Side-chain replacements in a nanobody modelled against ribosomal protein uS15

The target is uS15, a protein of the small ribosomal subunit, from Ureaplasma urealyticum serovar 10. The site is largely helical and combines nonpolar side chains, among them leucine, phenylalanine and alanine, with polar and charged ones. All structures and effects described here come from prediction, and binding has not been measured.

The target sequence is: MAVSKQQKHDLTVKFGGSASNTGKTEVQVAILSAEIDSLTTHMIENKKDKASKRGLYKKVAQRKKLLSYLQRVDIERYRALIKELNLRG

The starting nanobody, of 125 residues, is: QVQLVESGGGSVQAGGSLRLSCAASGRTSSTKAMAWFRQAPGKERENVAVIKLTLLTTYYAESVKGRFTISRDNAKNTVYLQMNSLKPEDTAVYYCAASEEPTTPGGLGIPPDYWGQGTQVTVSS

This is the structural model for those sequences.
Amino acid sequence: MAVSKQQKHDLTVKFGGSASNTGKTEVQVAILSAEIDSLTTHMIENKKDKASKRGLYKKVAQRKKLLSYLQRVDIERYRALIKELNLRG
Amino acid sequence: QVQLVESGGGSVQAGGSLRLSCAASGRTSSTKAMAWFRQAPGKERENVAVIKLTLLTTYYAESVKGRFTISRDNAKNTVYLQMNSLKPEDTAVYYCAASEEPTTPGGLGIPPDYWGQGTQVTVSS
Repeated sequence: MAVSKQQKHDLTVKFGGSASNTGKTEVQVAILSAEIDSLTTHMIENKKDKASKRGLYKKVAQRKKLLSYLQRVDIERYRALIKELNLRG
Repeated sequence: QVQLVESGGGSVQAGGSLRLSCAASGRTSSTKAMAWFRQAPGKERENVAVIKLTLLTTYYAESVKGRFTISRDNAKNTVYLQMNSLKPEDTAVYYCAASEEPTTPGGLGIPPDYWGQGTQVTVSS
């Protein structure tokens, strides 16, 4: 199942510092990461679902763009986010 | 270091609902996932639901998908299991569990580091 409204709200508070900070790059990356996790679980069980596979690829590309932007403008925030999300282990 | 206390178990007729709660205390800052397990008499303990705490991602066993929901409230130390459309086959002792290890990306998690004492759920026909 997709990321719920409550999950998005909680992620916004956790990564953005307040429920209203929905546009912060870290918040967008966190929400995308949650959506990627959900779709990955679905794809493991439904390997022939092309629509979900395309959705997964789109979200991975969106996250990459946001991470590249954050790396360019604030390397300290980028490093902290990568570490928090365990993206470069 | 981490204590887990379950509540909300009891008896209910088939088709009914129950909500289990798990309160975590102690050194909870290193916990990466929380989960519900269940064990019916004469059977092995099975993972029912997992919530990963970093991104609040949830996973469910096939036998409970669409009927059970794991969630966390705004008080970060409490996790719930909402159980709807209960069947006699759901009768078991339900355990809350916590793990300091990250779970695999696409599945129900690694073995937990901490367990609660369990709460009985009985579903009668």

Residues are numbered sequentially along each chain, without an antibody numbering scheme. The starting design binds in the model mainly through CDR2. Its Leu55 lies among the target's Phe15, Ala30, Ser33, Ala34 and Leu85, while backbone hydrogen bonds link binder residues 53 and 54 to target Lys14, and 55 and 56 to target Gln7. Each variant is compared with its parent, the best design up to that point.

With arginine in place of Tyr59 in CDR2, computed binding goes down. The tyrosine rests against target Thr41, whereas the variant cannot be placed on the target with confidence. Although a positive charge might seem to suit nearby target Asp37, a flexible arginine may be a poor substitute for a flat ring.

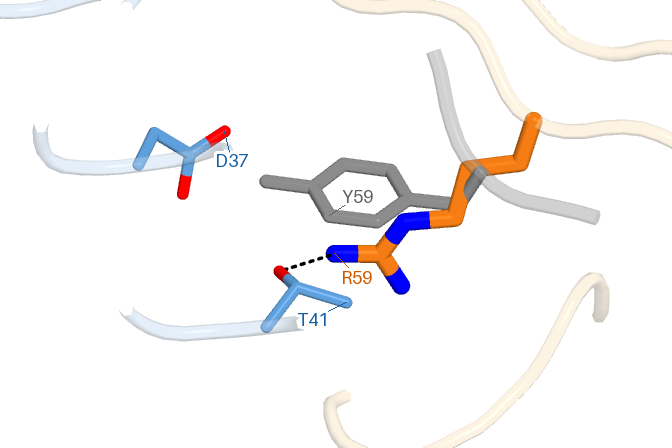
Arginine in place of Tyr59 beside target Asp37 and Thr41, with the old side chain gray, the new one orange and target residues blue. Dashes in these pictures mark polar contacts in a single prediction; the text goes by what most predictions agree on, which may be fewer bonds.

Aspartate in place of Pro105 in CDR3 gives a poorer predicted binder. The proline only grazes target Thr41, yet without it the binding geometry becomes uncertain. So light a contact hardly explains the result, and the ring may matter more for restraining the loop.

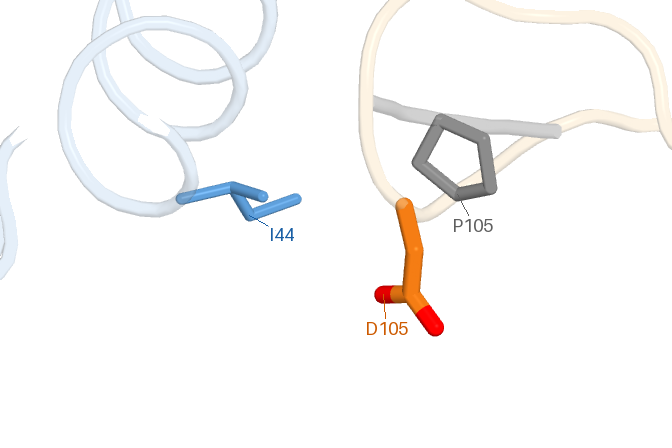
Aspartate in place of Pro105, shown with target Ile44.

Serine in place of Thr54 together with valine in place of Leu55 is disfavored by the calculation. The parent's hydrogen bonds to target Lys14 and Gln7 and its packing around Leu55 give way to an unreliable model. Valine may be too short for the leucine's nonpolar patch, though the two replacements cannot be separated.

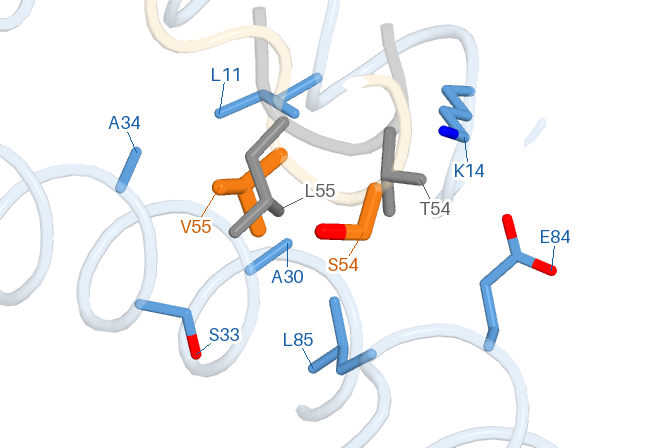
Serine and valine at binder positions 54 and 55, with target Leu11, Lys14, Ala30, Ser33, Ala34, Glu84 and Leu85.

The variant with serine in place of Thr57 and tyrosine in place of Pro105 ranks worse. Thr57 lies against target Asp37 in the parent, and no dependable arrangement emerges for the variant. One replacement removes a methyl group and the other puts a large aromatic group into CDR3; this comparison alone does not show which is responsible.

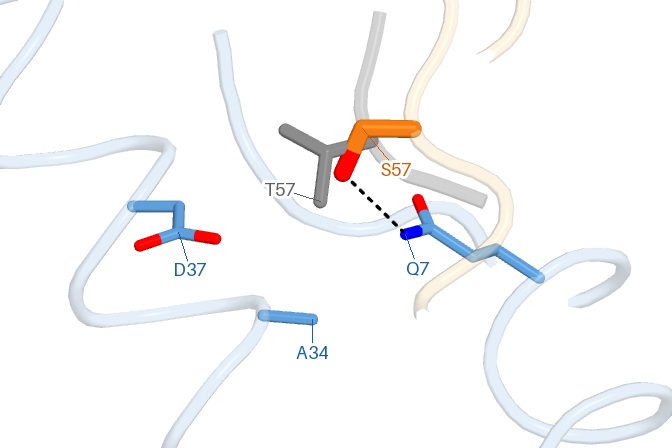
Serine in place of Thr57, with target Gln7, Ala34 and Asp37.

When methionine in place of Leu55 accompanies arginine in place of Tyr59, predicted affinity decreases. Neither the leucine's packing nor the tyrosine's contact with target Thr41 has a trustworthy counterpart in the variant. Since Arg59 is unfavorable by itself, little is learned about methionine.

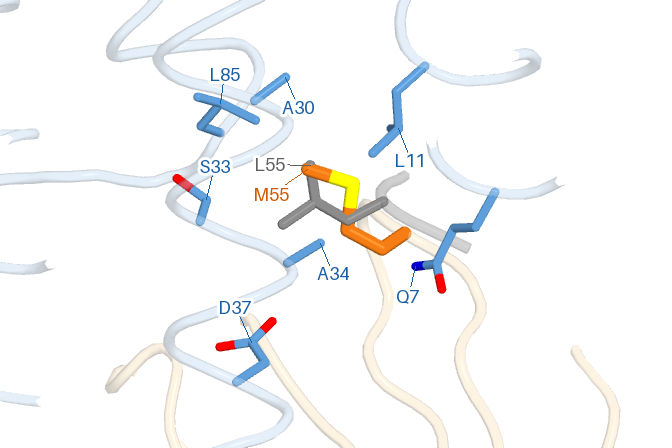
Methionine in place of Leu55, near target Gln7, Leu11, Ala30, Ser33, Ala34, Asp37 and Leu85.

Tyrosine in place of Thr57, combined with phenylalanine in place of Tyr59, also lowers computed binding. The old residues touch target Asp37 and Thr41 respectively, while the position of the new ones is uncertain. A ring at 57 may crowd the target helix, and phenylalanine lacks a hydroxyl for polar partners. Either could contribute.

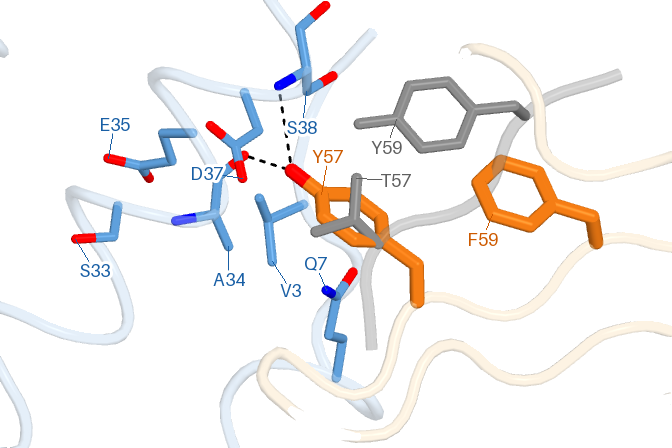
Tyrosine and phenylalanine at binder positions 57 and 59, with target residues including Gln7, Ala34, Asp37 and Ser38.

Tryptophan in place of Tyr59 leaves predicted affinity essentially unchanged. Packing on target Thr41 is exchanged for a glancing contact with Glu45, and the binder's Thr57 gains contact with target Ala34. The contrast with arginine suggests that an aromatic ring suits position 59, with no advantage in a larger one. The starting design remains the parent.

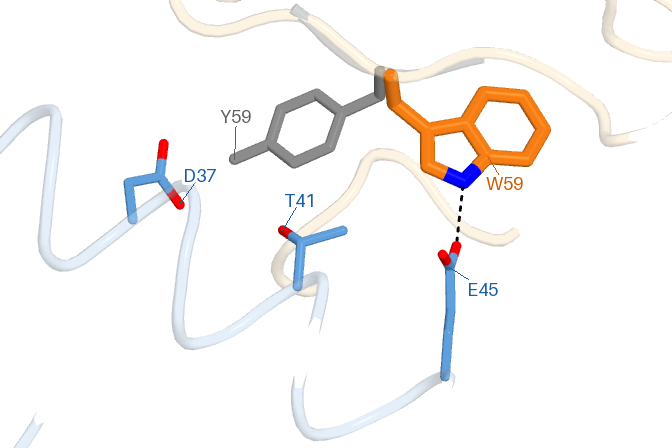
Tryptophan in place of Tyr59, with target Asp37, Thr41 and Glu45.

A variant carrying alanine in place of Leu55 and glutamate in place of Gly106 in CDR3 is a poorer predicted binder. It has no well-defined placement, whereas the parent packs Leu55 closely and brings Gly106 just within reach of target Thr41 and Ile44. Alanine would leave much of the nonpolar patch uncovered, but the added charge may also play a part.

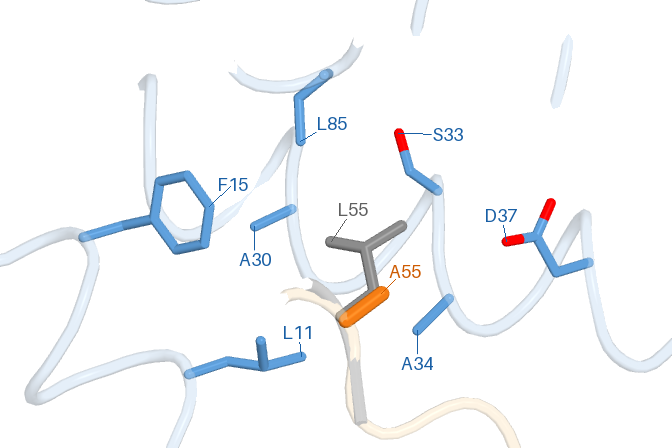
Alanine in place of Leu55, overlaid on the parent's pose, with target Leu11, Phe15, Ala30, Ser33, Ala34, Asp37 and Leu85.

With serine in place of Thr57 as the sole replacement, computed binding goes up. Where threonine packs on target Asp37, serine forms a hydrogen bond to target Gln7. The binder's Pro105 now lies against target Ile44, although Leu55 loses target Phe15 and Leu56 loses its contacts with Gln7. Removing the methyl group probably lets the hydroxyl and the surrounding loop settle differently. The result also points to Tyr105 as the liability in the earlier pairing. Ser57 is carried forward in the new parent.

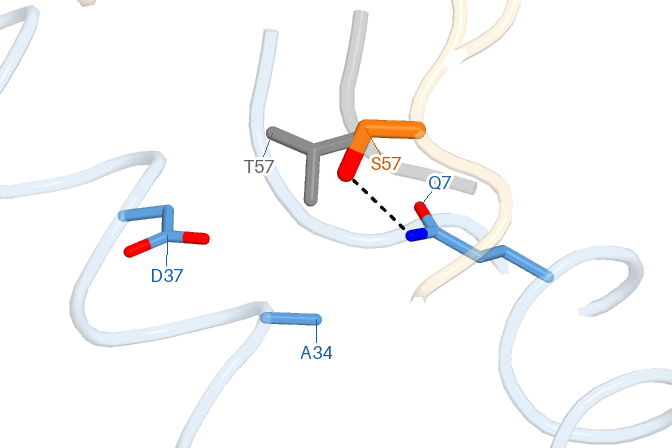
Serine in place of Thr57, beside target Gln7, Ala34 and Asp37.

Glutamine in place of Glu101 with isoleucine in place of Pro105, both in CDR3, ranks worse. Glu101 has no stable contact with the target, while Pro105 meets target Ile44, and the variant yields no credible complex. The pair removes both a charge and a backbone restraint from the loop.

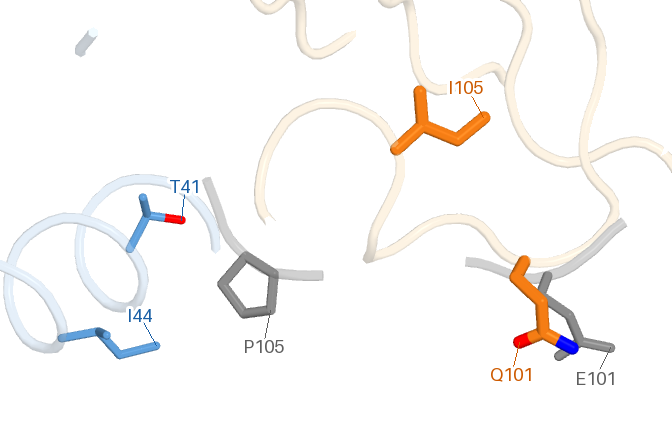
Glutamine and isoleucine at binder positions 101 and 105, overlaid on the parent's pose, with target Thr41 and Ile44.

Isoleucine in place of Pro105 alone is strongly disfavored by the calculation. The docking is again uncertain, although isoleucine could in principle make nonpolar contact with target Ile44 as proline does. As both a charged and a nonpolar substitute fare poorly, the likely requirement is proline's compact ring and the backbone shape it imposes.

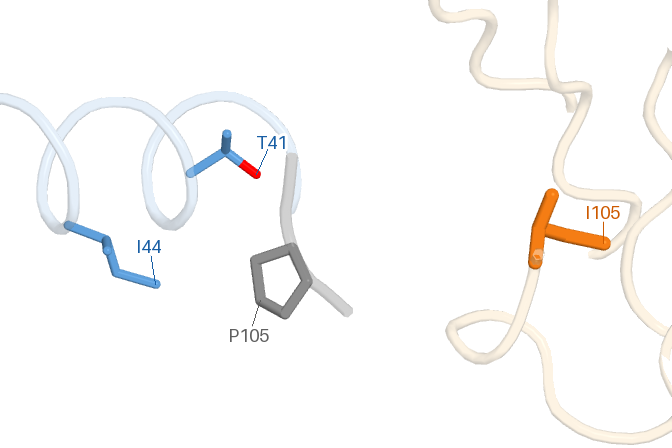
Isoleucine in place of Pro105, superimposed on the parent's pose, with target Thr41 and Ile44.

Predicted affinity decreases sharply with tyrosine in place of Ser57 and valine in place of Pro105. The parent's hydrogen bond to target Gln7 and packing on Ile44 have no reliable equivalent in the variant. Loss of the proline could be sufficient, so the cost of the tyrosine remains unknown.

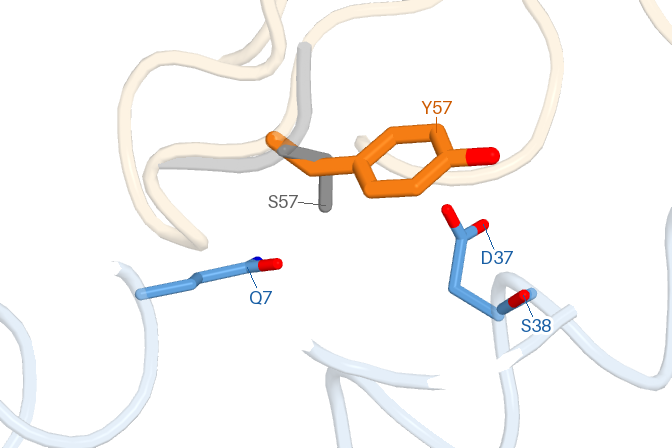
Tyrosine in place of Ser57, with target Gln7, Asp37 and Ser38.

Asparagine in place of Ser57, together with glutamine in place of Gly106, gives a far better predicted binder. Instead of bonding to target Gln7, Asn57 forms a hydrogen bond to the backbone of target Ala34 and packs against Ala34 and Asp37. Gln106 brushes target Thr41, as the glycine does, and also Ile44. Elsewhere, the binder's Lys52 gains a salt bridge and Tyr59 a hydrogen bond, both to target Asp37, and Leu55 recovers target Phe15. The short amide at 57 plausibly seats CDR2 so that its neighbors can surround the aspartate, though this pair does not isolate its effect. Both replacements pass into the parent.

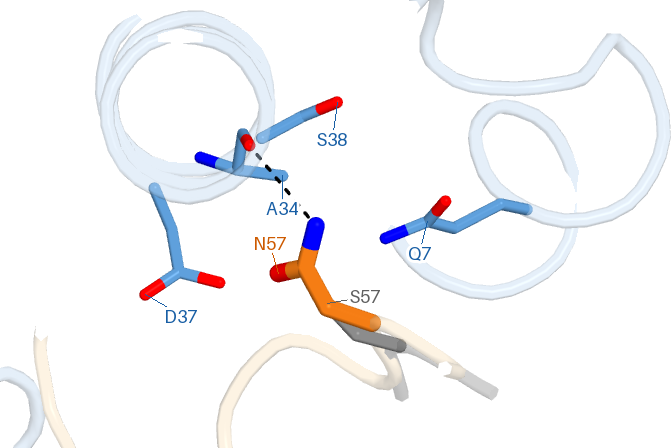
Asparagine in place of Ser57, with target Gln7, Ala34, Asp37 and Ser38.

Computed binding goes down steeply with glutamate in place of Leu53 and asparagine in place of Tyr59. In the parent, Leu53 makes a backbone hydrogen bond with target Lys14, and Tyr59 engages target Asp37 and Thr41; the variant cannot be positioned reliably. Asparagine may be too short to do the tyrosine's work, and a charge at 53 could unsettle the loop despite the nearby lysine.

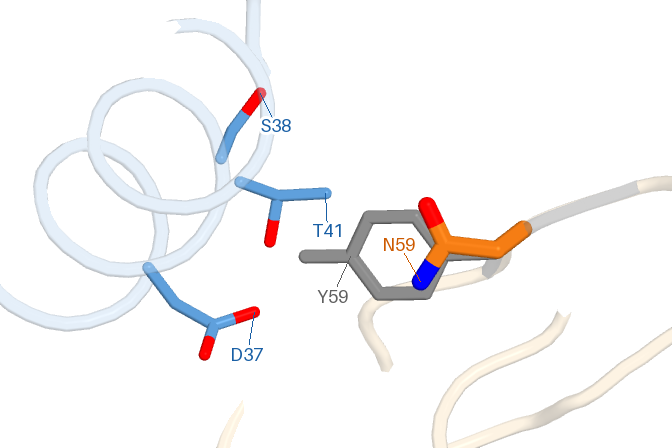
Asparagine in place of Tyr59, overlaid on the parent's pose, with target Asp37, Ser38 and Thr41.

Glutamate in place of Thr54 with phenylalanine in place of Leu55 ranks far worse. The resulting model is too uncertain to show whether the bonds to target Lys14 and Gln7 survive. The bond at 54 involves the backbone, so an acidic side chain need not strengthen it and might be repelled by target Glu84. Phenylalanine, for its part, may be too bulky for the space that leucine occupies.

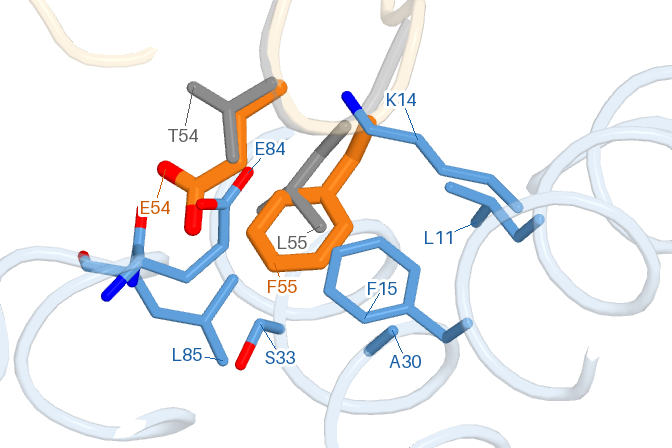
Glutamate and phenylalanine at binder positions 54 and 55, overlaid on the parent's pose, with target residues including Lys14, Phe15, Glu84 and Leu85.

Isoleucine in place of Thr31 in CDR1 and arginine in place of Gly109 in CDR3 are together favored by the calculation. Neither position touches the target consistently, before or after, so the contacts do not explain the gain. An indirect effect on loop conformation is possible. Both are retained in the next parent.

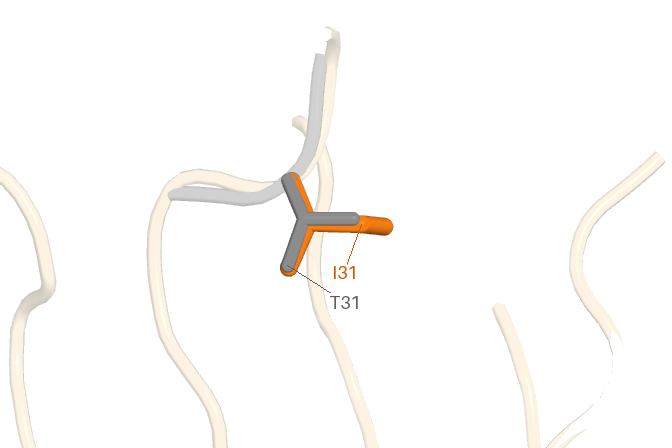
Isoleucine in place of Thr31, with no target residue close enough to be drawn.

With glycine in place of Leu55 and histidine in place of Asn57, predicted affinity decreases greatly. The parent relies on these residues for its nonpolar packing and its bond to the backbone of target Ala34, and the variant has no convincing fit. Glycine offers no side chain and loosens the loop, while histidine may not match the amide's geometry. Their shares of the loss are unresolved.

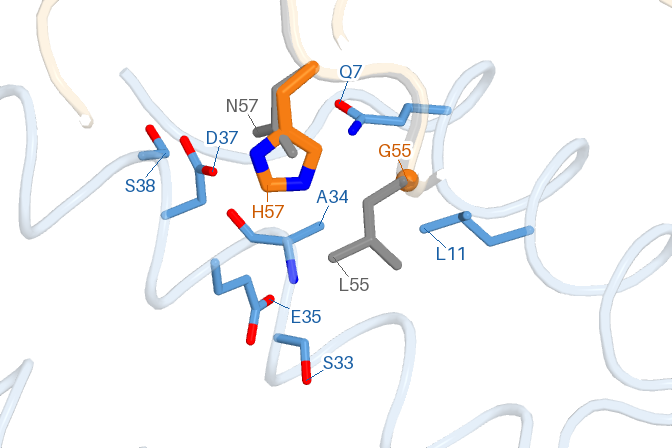
Glycine and histidine at binder positions 55 and 57, overlaid on the parent's pose, with target residues including Gln7, Leu11, Ala34 and Asp37.

Restoring glycine in place of Gln106 makes little difference to computed binding. Glutamine by now packs on target Ile44, whereas glycine only skims Thr41 and Ile44, and the binder's Pro105 loses a backbone hydrogen bond to Thr41. These contacts appear dispensable, which suggests that Asn57 supplies most of the earlier joint gain. The parent keeps Gln106.

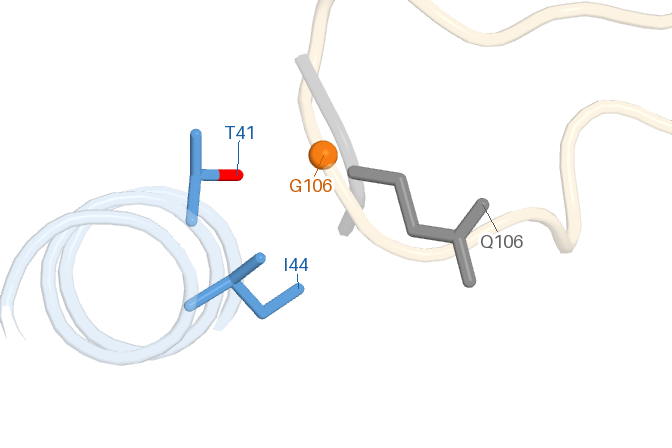
Glycine in place of Gln106, with target Thr41 and Ile44.

The best design overall thus carries Ile31, Asn57, Gln106 and Arg109. It ranks far better than the starting design, although its interface is predicted with only moderate confidence.

Its sequence is: QVQLVESGGGSVQAGGSLRLSCAASGRTSSIKAMAWFRQAPGKERENVAVIKLTLLNTYYAESVKGRFTISRDNAKNTVYLQMNSLKPEDTAVYYCAASEEPTTPQGLRIPPDYWGQGTQVTVSS

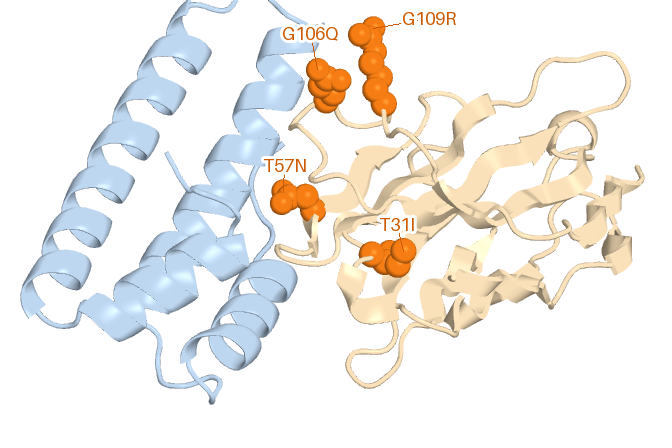
The whole final complex, with the target pale blue, the binder pale orange and side chains that differ from the start as orange spheres.

The predictions favor a binder whose CDR2 joins nonpolar packing to a polar network. Leucine at 55 covers target Phe15, Ala30, Ser33, Ala34 and Leu85, with backbone bonds from binder residues 53 to 55 holding target Lys14 and Gln7. Every variant lacking Leu55 ranks worse, though each carries a second replacement. Position 57 favors a small polar side chain, best of all asparagine, which reaches the backbone of target Ala34. Beside it, Lys52 and Tyr59 engage target Asp37, and tryptophan is tolerated at 59 in the starting design. In CDR3, the calculation favors proline at 105, against target Asp37, Thr40 and Thr41, while 106 accepts glycine or glutamine. Ile31 and Arg109 are favored as a pair, for reasons that remain unclear. The clearest changes to avoid are loss of Pro105 and arginine at 59; bulky rings at 57 and acidic residues at 53 or 54 are disfavored only on the evidence of paired replacements.